The target was the [ribosomal protein bS18]-alanine N-acetyltransferase, an enzyme that acetylates the amino terminus of bS18. The site lay mainly across its β-strands, where nonpolar and charged side chains sit close together, and extended to nearby loops and a helix.

Target sequence: MNAPLVERDAEFGDLAIVVLIEKDVHFSPWTIQNFQDALAAKNIFKVFFLDDMIVGYYIALLASDECQILNIAIKKCQQNKGLGHYLINHVKDLSKSLYVASIFLEVRVSNIKAIKLYEKNGFNELGVRNNYYKTLNGTENGILMGLEL

Starting minibinder, 73 residues: MRRRRRLIERYLRFVLRVAYLGQDPRGREEDLERLAAAIIEEFTFPGDFDPDAEAALKAELRRSARELARRLR

Co-folded model of the target and the binder:
């Protein structure tokens, strides 16, 4: 997918749509309060548009020279079209411009598609966090992944 | 292996810095060291890792985290 996306910083008015996408694509979706907190905390929060419609977003936390992707999502009907690579490259490029040395993320062990996407984009598994995610039937392990810029 | 260890140490520094930016600095070095130790103990390294090598790496990471916690002041 090579269609140009338009991106900008998220605004409060975006959150109604962001929450709908979040609920549709994540097993344990963030609440609207979580997104509001991200805006108030001045985390990096980018929204991406195709034809004036929000199709994806990411939220990242910077501390010192390190970055963690806290949340990243693509609208379900736009998945498998290269937008995941586009958003990951966007966070990589922004991080480089801010002199970030490393990017981290955590992902459910069951999310094989996301893990493959991250590996393809240079992330390596650093370790497994036991029982990191809650599920309906107990817990699930998380994978810490890292990328050196 | 050396790159993975380096990145894990950077991750621990990141987590400690985020915790430092919280609103309660009291007992900070000991609390940050405990946080790092808890995170390190939750890790299982990938593959058929030799348990003695894993224990040695975790010990090294704990020492590094103690030094990082002292430097975040």
């Amino acid at each position: 997918m090579n269609a140009p996306l338009v991106e900008r910083d998220a605004e409060f008015g975006d959150l109604a749509i962001v929450v709908l996408i979040e609920k549709d694509v994540h097993f344990s979706p963030w609440t609207i309060q979580n997104f509001q907190d991200a805006l108030a905390a001045k985390n990096i929060f980018k929204v991406f548009f195709l034809d004036d419609m929000i199709v994806g977003y990411y939220i990242a936390l910077l501390a010192s020279d390190e970055c963690q992707i806290l949340n990243i999502a693509i609208k379900k009907c736009q998945q498998n079209k290269g937008l995941g690579h586009y958003l990951i490259n966007h966070v990589k490029d922004l991080s480089k411009s801010l002199y970030v040395a490393s990017i981290f993320l955590e992902v459910r062990v069951s999310n094989i598609k996301a893990i493959k996407l991250y590996e393809k984009n240079g992330f390596n598994e650093l370790g497994v966090r036991n029982n990191y995610y809650k599920t309906l039937n107990g817990t699930e392990n998380g994978i810490l992944m890292g990328l050196e810029l | 292996m050396r790159r993975r260890r380096r990145l894990i140490e950077r991750y621990l520094r990141f987590v400690l810095r985020v915790a430092y930016l919280g609103q309660d600095p009291r007992g900070r070095e000991e609390d940050l060291e405990r946080l790092a130790a808890a995170i390190i103990e939750e890790f299982t390294f990938p593959g058929d890792f030799d348990p003695d090598a894993e224990a040695a790496l975790k010990a090294e990471l704990r020492r590094s985290a103690r030094e990082l916690a002292r430097r975040l002041r």

All structures and binding effects were computed, and none was measured. The binder's first helix lay along the strands, from target L126 and E148 past F104 and L144 to L61. The end of its second helix and the following loop ran beside target G127 to N130. Every substitution was made in the binder, and each mutant was compared with the parent, the best design up to that point.

The first mutant was V15R+F43Y. V15, in the first helix, had no stable target contact, while the loop residue F43 rested on target G127, R129 and L144. The modelled interaction got stronger, and the mutant became the parent. Y43 lay against target V128, R129 and L144 and hydrogen-bonded to E106, while binder Y11 lost its bond to target R129. R15 sat near the like-charged target R129. The new hydrogen bond may have helped, but the two substitutions could not be separated here.

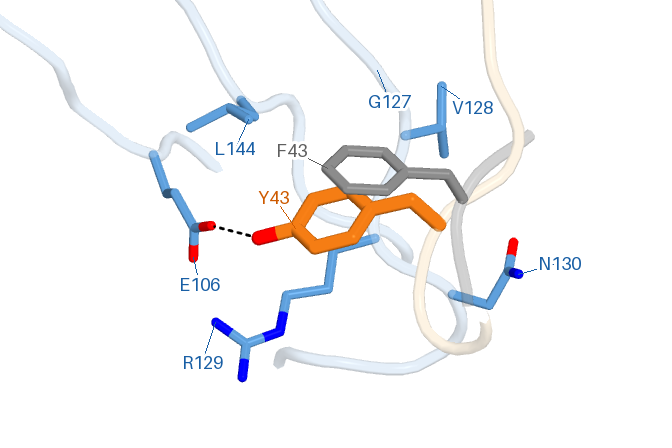
F43Y is shown near target E106, R129 and L144, with the old side chain gray, the new one orange and target residues blue. Only one of the repeated predictions is pictured each time, with dashes for its possible hydrogen bonds; the text goes by what most predictions agree on, which may be fewer bonds.

R10Q replaced a first-helix arginine that lay against target E66, hydrogen-bonded to S102 and formed a salt bridge with E148. It scored far below the parent. Q10 kept only the bond to target S102. Glutamine can donate hydrogen bonds but is shorter and uncharged, so it probably could not serve the two flanking glutamates as arginine had.

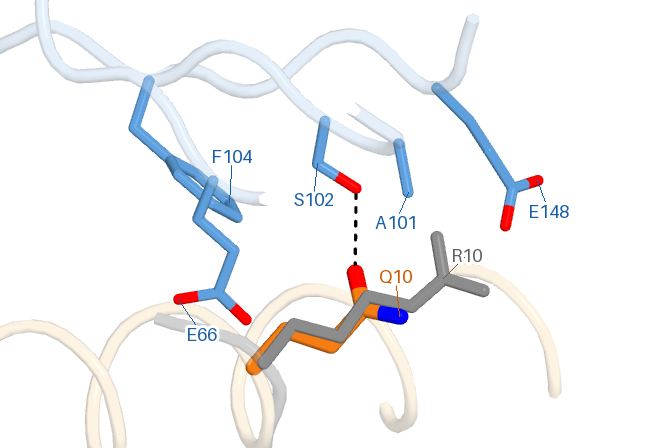
R10Q is shown with target E66, S102 and E148.

Y11L changed the next residue, whose ring sat on target F104 and L144. The mutant was predicted to bind much worse. L11 reached the same two residues, so the contacts alone did not explain the loss. A broad aromatic ring may cover this patch better than a branched aliphatic side chain, and leucine also has no hydroxyl for the polar residues nearby.

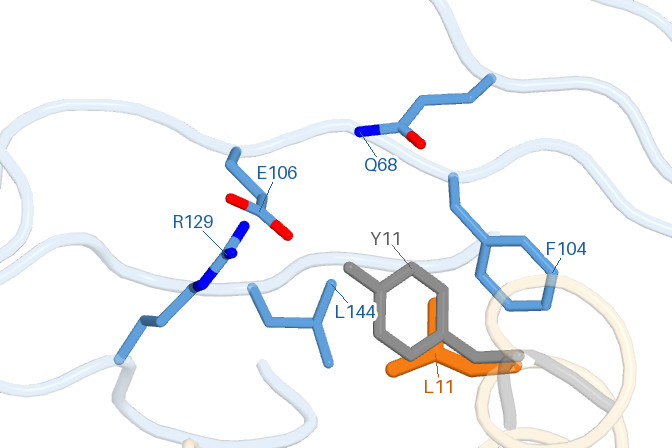
Y11L is shown with target F104, E106, R129 and L144.

I8F+F14N altered two first-helix positions. I8 had grazed target L126, and F14 had spread across target L61, A63, E66, C67 and Q68. The pair came out far behind in the prediction. F8 reached target L126, G127 and L144, but N14 retained only E66, to which it hydrogen-bonded, and binder R10 lost its salt bridge to target E148. Removing the well-seated ring at position 14 was a plausible cause, although neither substitution was tested alone.

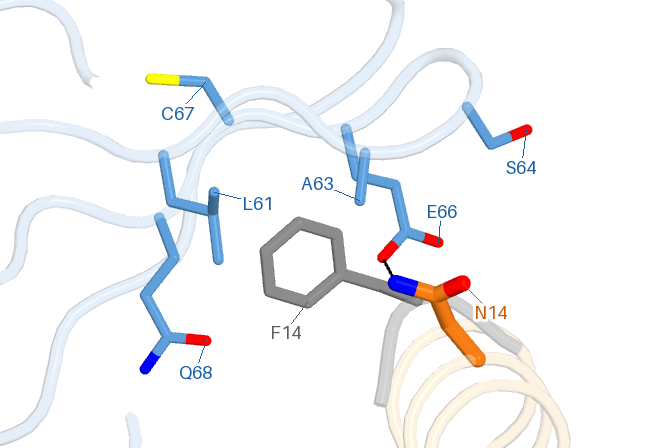
F14N is shown with target L61, A63, E66 and Q68.

Y11N+F14M replaced both the ring on target F104 and L144 and the ring spanning target L61 to Q68. The modelled interaction got much weaker. N11 stayed by the same nonpolar pair, while M14 met target E66, C67, Q68 and F104 but left L61 and A63. The binder's R10 salt bridge to target E148 and Y43 hydrogen bond to target E106 were lost. The result was consistent with a need for aromatic surface here, without showing which ring mattered more.

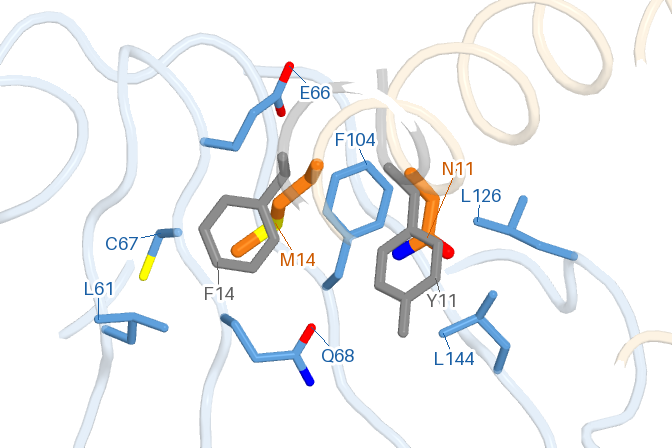
F14M and Y11N are shown with target L61, Q68, F104 and L144.

R4K changed a residue near the start of the first helix that leaned on target L126. The substitution was predicted to be harmless but brought no gain, and the parent was retained. K4 kept that contact and hydrogen-bonded to the backbone of target E125. Both side chains have a long aliphatic stem and a positive tip, which probably made them interchangeable.

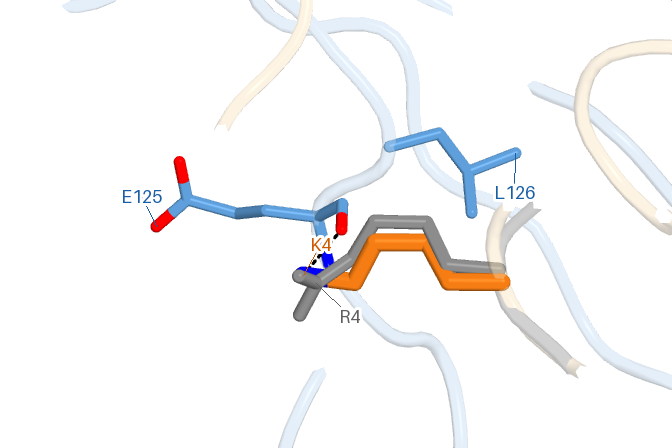
R4K is shown with target E125 and L126.

R2S+E41R changed one residue in each of the first two helices, neither in steady contact with the target. The mutant scored about level with the parent and was not kept. S2 remained clear of the target, and R41 only brushed target N130. Even a charge reversal apparently mattered little at the fringe of the interface.

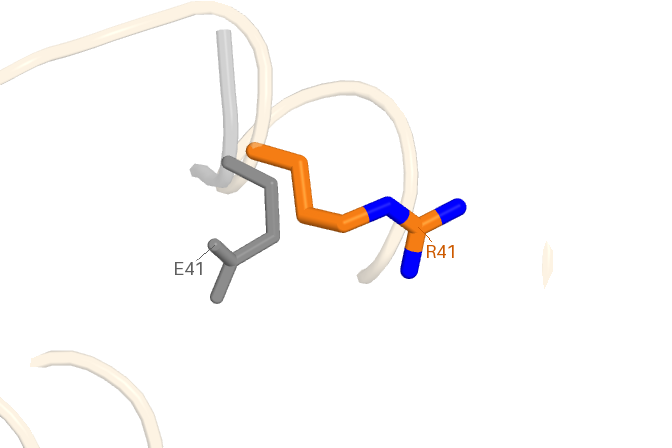
E41R is shown with no target residue close enough to draw.

Y43K replaced the loop tyrosine that hydrogen-bonded to target E106 and rested on V128, R129 and L144. It was predicted to be harmful. K43 made only slight contact with target V128 and L144, and binder E42 lost its backbone pairing with target N130. A positive charge was probably ill suited to a partly nonpolar spot beside target R129.

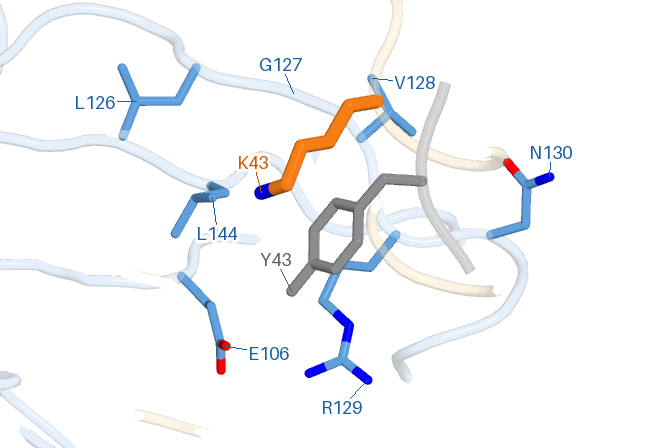
Y43K is shown with target E106, V128, R129 and L144.

R17I changed a first-helix residue that lightly touched target A63 and S64. The mutant came out ahead in the prediction and became the parent, with R15 and Y43 carried forward. I17 itself only skimmed target S64. Elsewhere, binder L7 gained target L147, binder F14 exchanged target C67 for F104, and binder Y43 traded its contacts with target E106 and R129 for a hydrogen bond to the L126 backbone. The benefit may therefore have come from a small resettling of the interface.

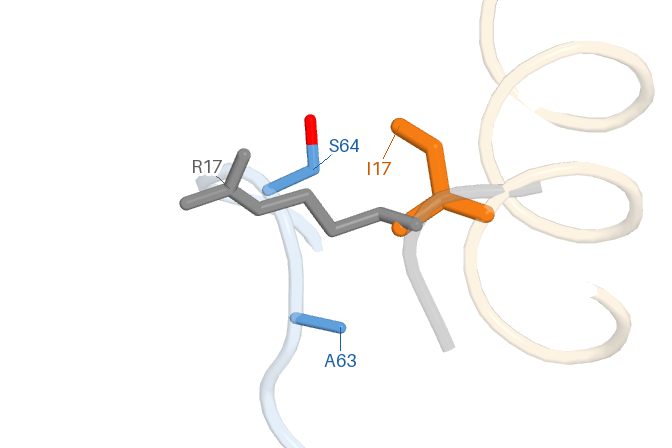
R17I is shown with target A63 and S64.

E42K reversed a charge at the end of the second helix. E42 had formed a salt bridge with target R129 and hydrogen-bonded through its backbone to N130. The modelled interaction was essentially unchanged, and the parent stayed. K42 lost the salt bridge but kept the backbone bonds, while binder Y11 and R15 gained hydrogen bonds to target R129 and Q68, respectively. The salt bridge was either dispensable or offset by these gains.

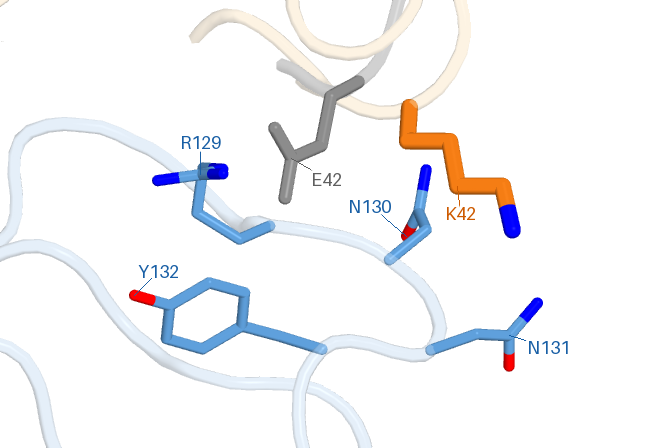
E42K is shown with target R129 and N130.

L7D+T44Q combined a helix and a loop substitution. L7 had nestled against target L126, L147 and E148, and T44 had paired with the backbone of target V128 and hydrogen-bonded to N130. The mutant scored far below the parent. D7 still touched target L126 but placed a negative charge near E148. Q44 kept the backbone pairing and lay against target V128 and N130, without the hydrogen bond to N130. Repulsion and lost nonpolar contact at position 7 were likely contributors, though T44Q may have shared the cost.

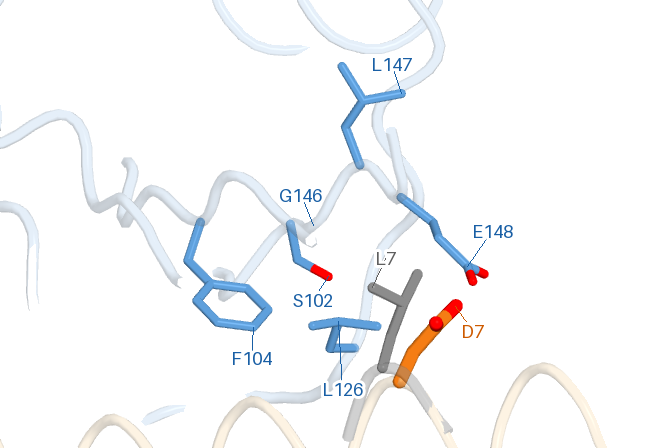
L7D is shown with target L126, L147 and E148.

Y11I+Y43L replaced two tyrosines that both touched target L144. Y11 also sat on target F104 and hydrogen-bonded to E106, while Y43 also met target G127 and bonded to the L126 backbone. The pair was predicted to bind much worse. The binder could not be placed reliably, so no new contacts could be assigned. The earlier result with Y11L made position 11 a suspect, but this mutant alone could not settle the matter.

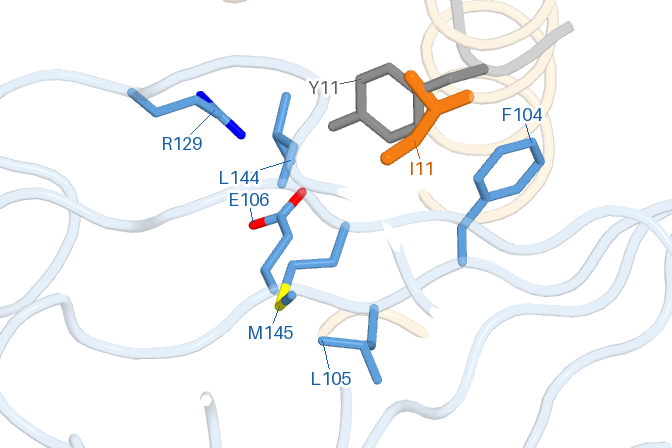
Y11I is shown with target F104, E106 and L144.

Y43F restored the original phenylalanine, removing the hydroxyl from a residue that bonded to the target L126 backbone and rested on G127 and L144. The prediction was about even, and Y43 was retained. F43 lay against target G127, V128 and L144. The hydroxyl thus seemed to add little in this parent, which cast doubt on its role in the first mutant.

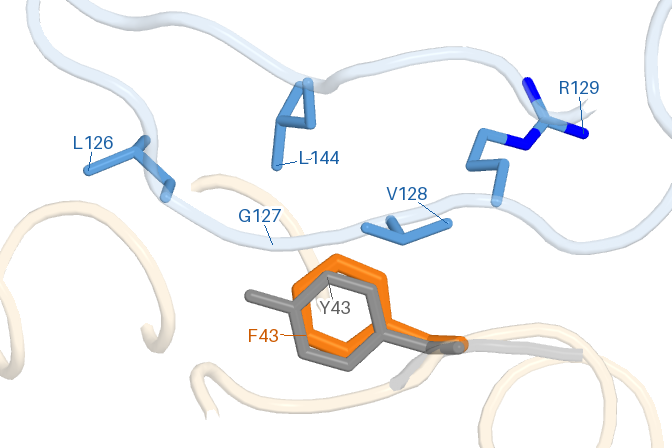
Y43F is shown with target L126, G127, V128 and L144.

L7Y enlarged the leucine lying against target L126, L147 and E148. The substitution was predicted to be very harmful. No dependable binding geometry emerged, so the contacts offered no explanation. The rigid ring may have been too bulky for the space between the helix and the target strands.

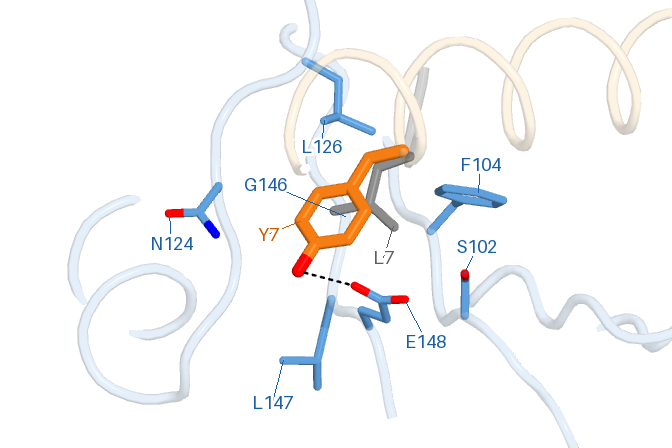
L7Y is shown with target F104, L126, L147 and E148.

R15I replaced the arginine that sat near the positive charge of target R129. The modelled interaction got weaker. I15 made no lasting target contact. The binder loop at positions 23 to 25 gained contacts, but binder L7, F14 and Y43 lost those acquired with R17I. Arginine thus appeared useful despite the like charge, perhaps through an effect on the pose, and V15R may have contributed to the first mutant's gain.

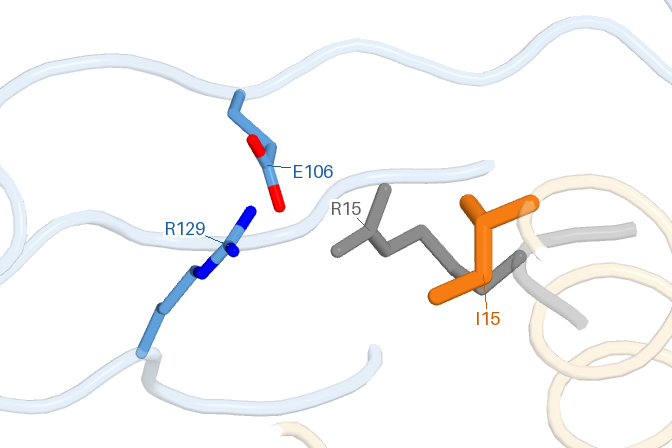
R15I is shown with target E106 and R129.

R4M+I8L altered two residues one helical turn apart. R4 had been in marginal contact with target E125 and L126, and I8 had rested on target L126. The mutant came out behind in the prediction. Both new side chains lay against target L126, while binder F14 lost target F104 and binder Y43 swung from the target L126 backbone toward E106 and R129. These contacts gave no clear cause, and the loss could not be assigned to either substitution.

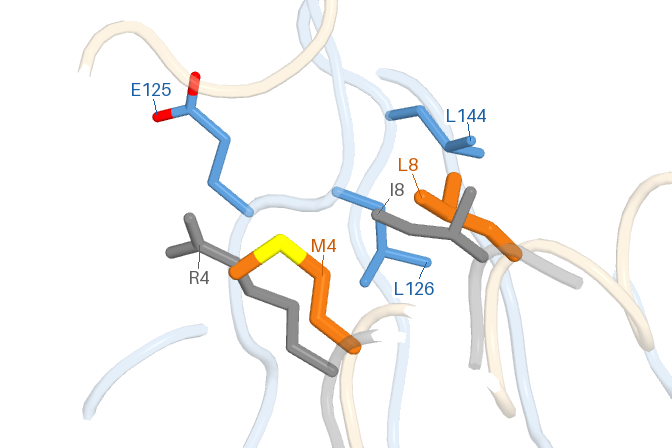
R4M and I8L are shown with target E125, L126 and L144.

Y43L, this time alone, replaced the tyrosine that met target G127, L144 and the L126 backbone. The mutant was predicted to bind better and became the parent. L43 touched target V128, R129 and L144 only lightly, and the pose shifted. Binder R4 gained a hydrogen bond to the target L126 backbone, binder Y11 gained one to target R129, and binder R15 no longer sat near that arginine. A smaller, uncharged side chain may have let the helix seat more favorably. The result also implicated Y11I, alone or in combination, in the large loss predicted for Y11I+Y43L.

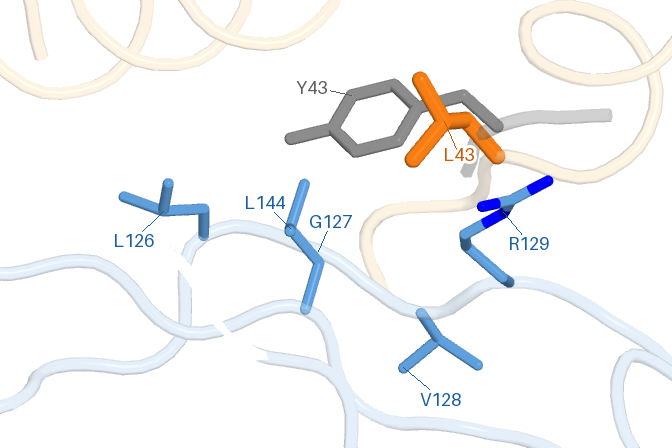
Y43L is shown with target V128, R129 and L144.

L7K+Y11F changed two first-helix residues that shared target F104. L7 also touched target L126 and E148, while Y11 also touched target L144 and hydrogen-bonded to E106 and R129. The pair scored below the parent. K7 kept target L126 and E148 but lost F104, and formed no salt bridge. F11 kept the nonpolar contacts without either hydrogen bond. The missing hydroxyl, the charge at position 7, or both could have been responsible.

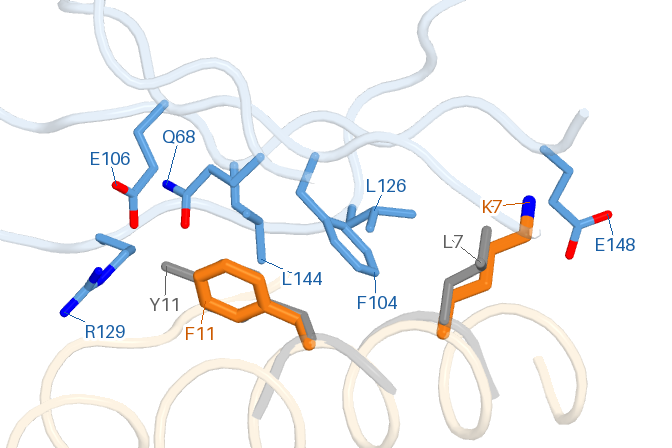
Y11F and L7K are shown with target F104, E106, R129 and E148.

P25R changed the loop between the first two helices. P25 had been tucked among target W30, D37, A38, N43 and L70, with a backbone hydrogen bond to N34. The substitution was predicted to be harmful. R25 had no persistent target contact, and binder R10 lost its salt bridge to target E66. Compact, rigid proline probably both fitted this recess and shaped the loop in a way that a long, charged side chain could not.

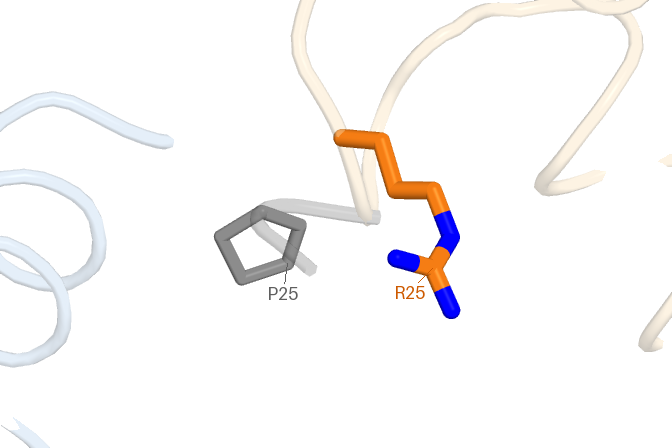
P25R is shown with the old binder laid onto the new pose and no target residue close enough to draw.

The best design was the Y43L mutant, which differed from the starting binder by V15R+R17I+F43L. It came out far ahead of the start in the prediction, and its interface was modelled with confidence.

Final sequence: MRRRRRLIERYLRFRLIVAYLGQDPRGREEDLERLAAAIIEELTFPGDFDPDAEAALKAELRRSARELARRLR

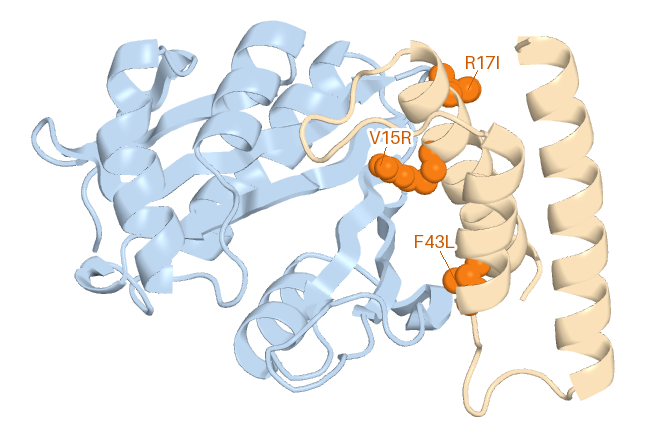
The whole final complex is shown with the target pale blue, the binder pale orange and the side chains that differ from the start as orange spheres.

Overall, the predictions favored an interface carried by binder positions 7, 10, 11 and 14 on one face of the first helix. Position 7 suited a medium-sized nonpolar residue, leucine, against target F104 and L126. Position 10 favored arginine between target E66 and E148. Position 11 favored tyrosine, with its ring on target F104 and L144 and its hydroxyl toward E106 and R129. Phenylalanine at position 14 covered target L61, A63 and E66 to Q68, although it was only ever replaced together with another residue.

Around this core, the predictions favored proline at binder position 25 beside target W30 and L70, arginine at 15, which finally hydrogen-bonded to target Q68, and isoleucine over arginine at 17. Leucine was preferred at position 43, apparently for the pose it allowed, while the backbones of binder residues 42 and 44 paired with target N130 and V128. Lysine was tolerated at binder positions 4 and 42. The predictions argued against a bulky ring at binder position 7, a neutral amide at 10, a nonaromatic residue at 11, and a long positive side chain at 25 or 43. Less directly, they also disfavored a charge at 7 and loss of the ring at 14.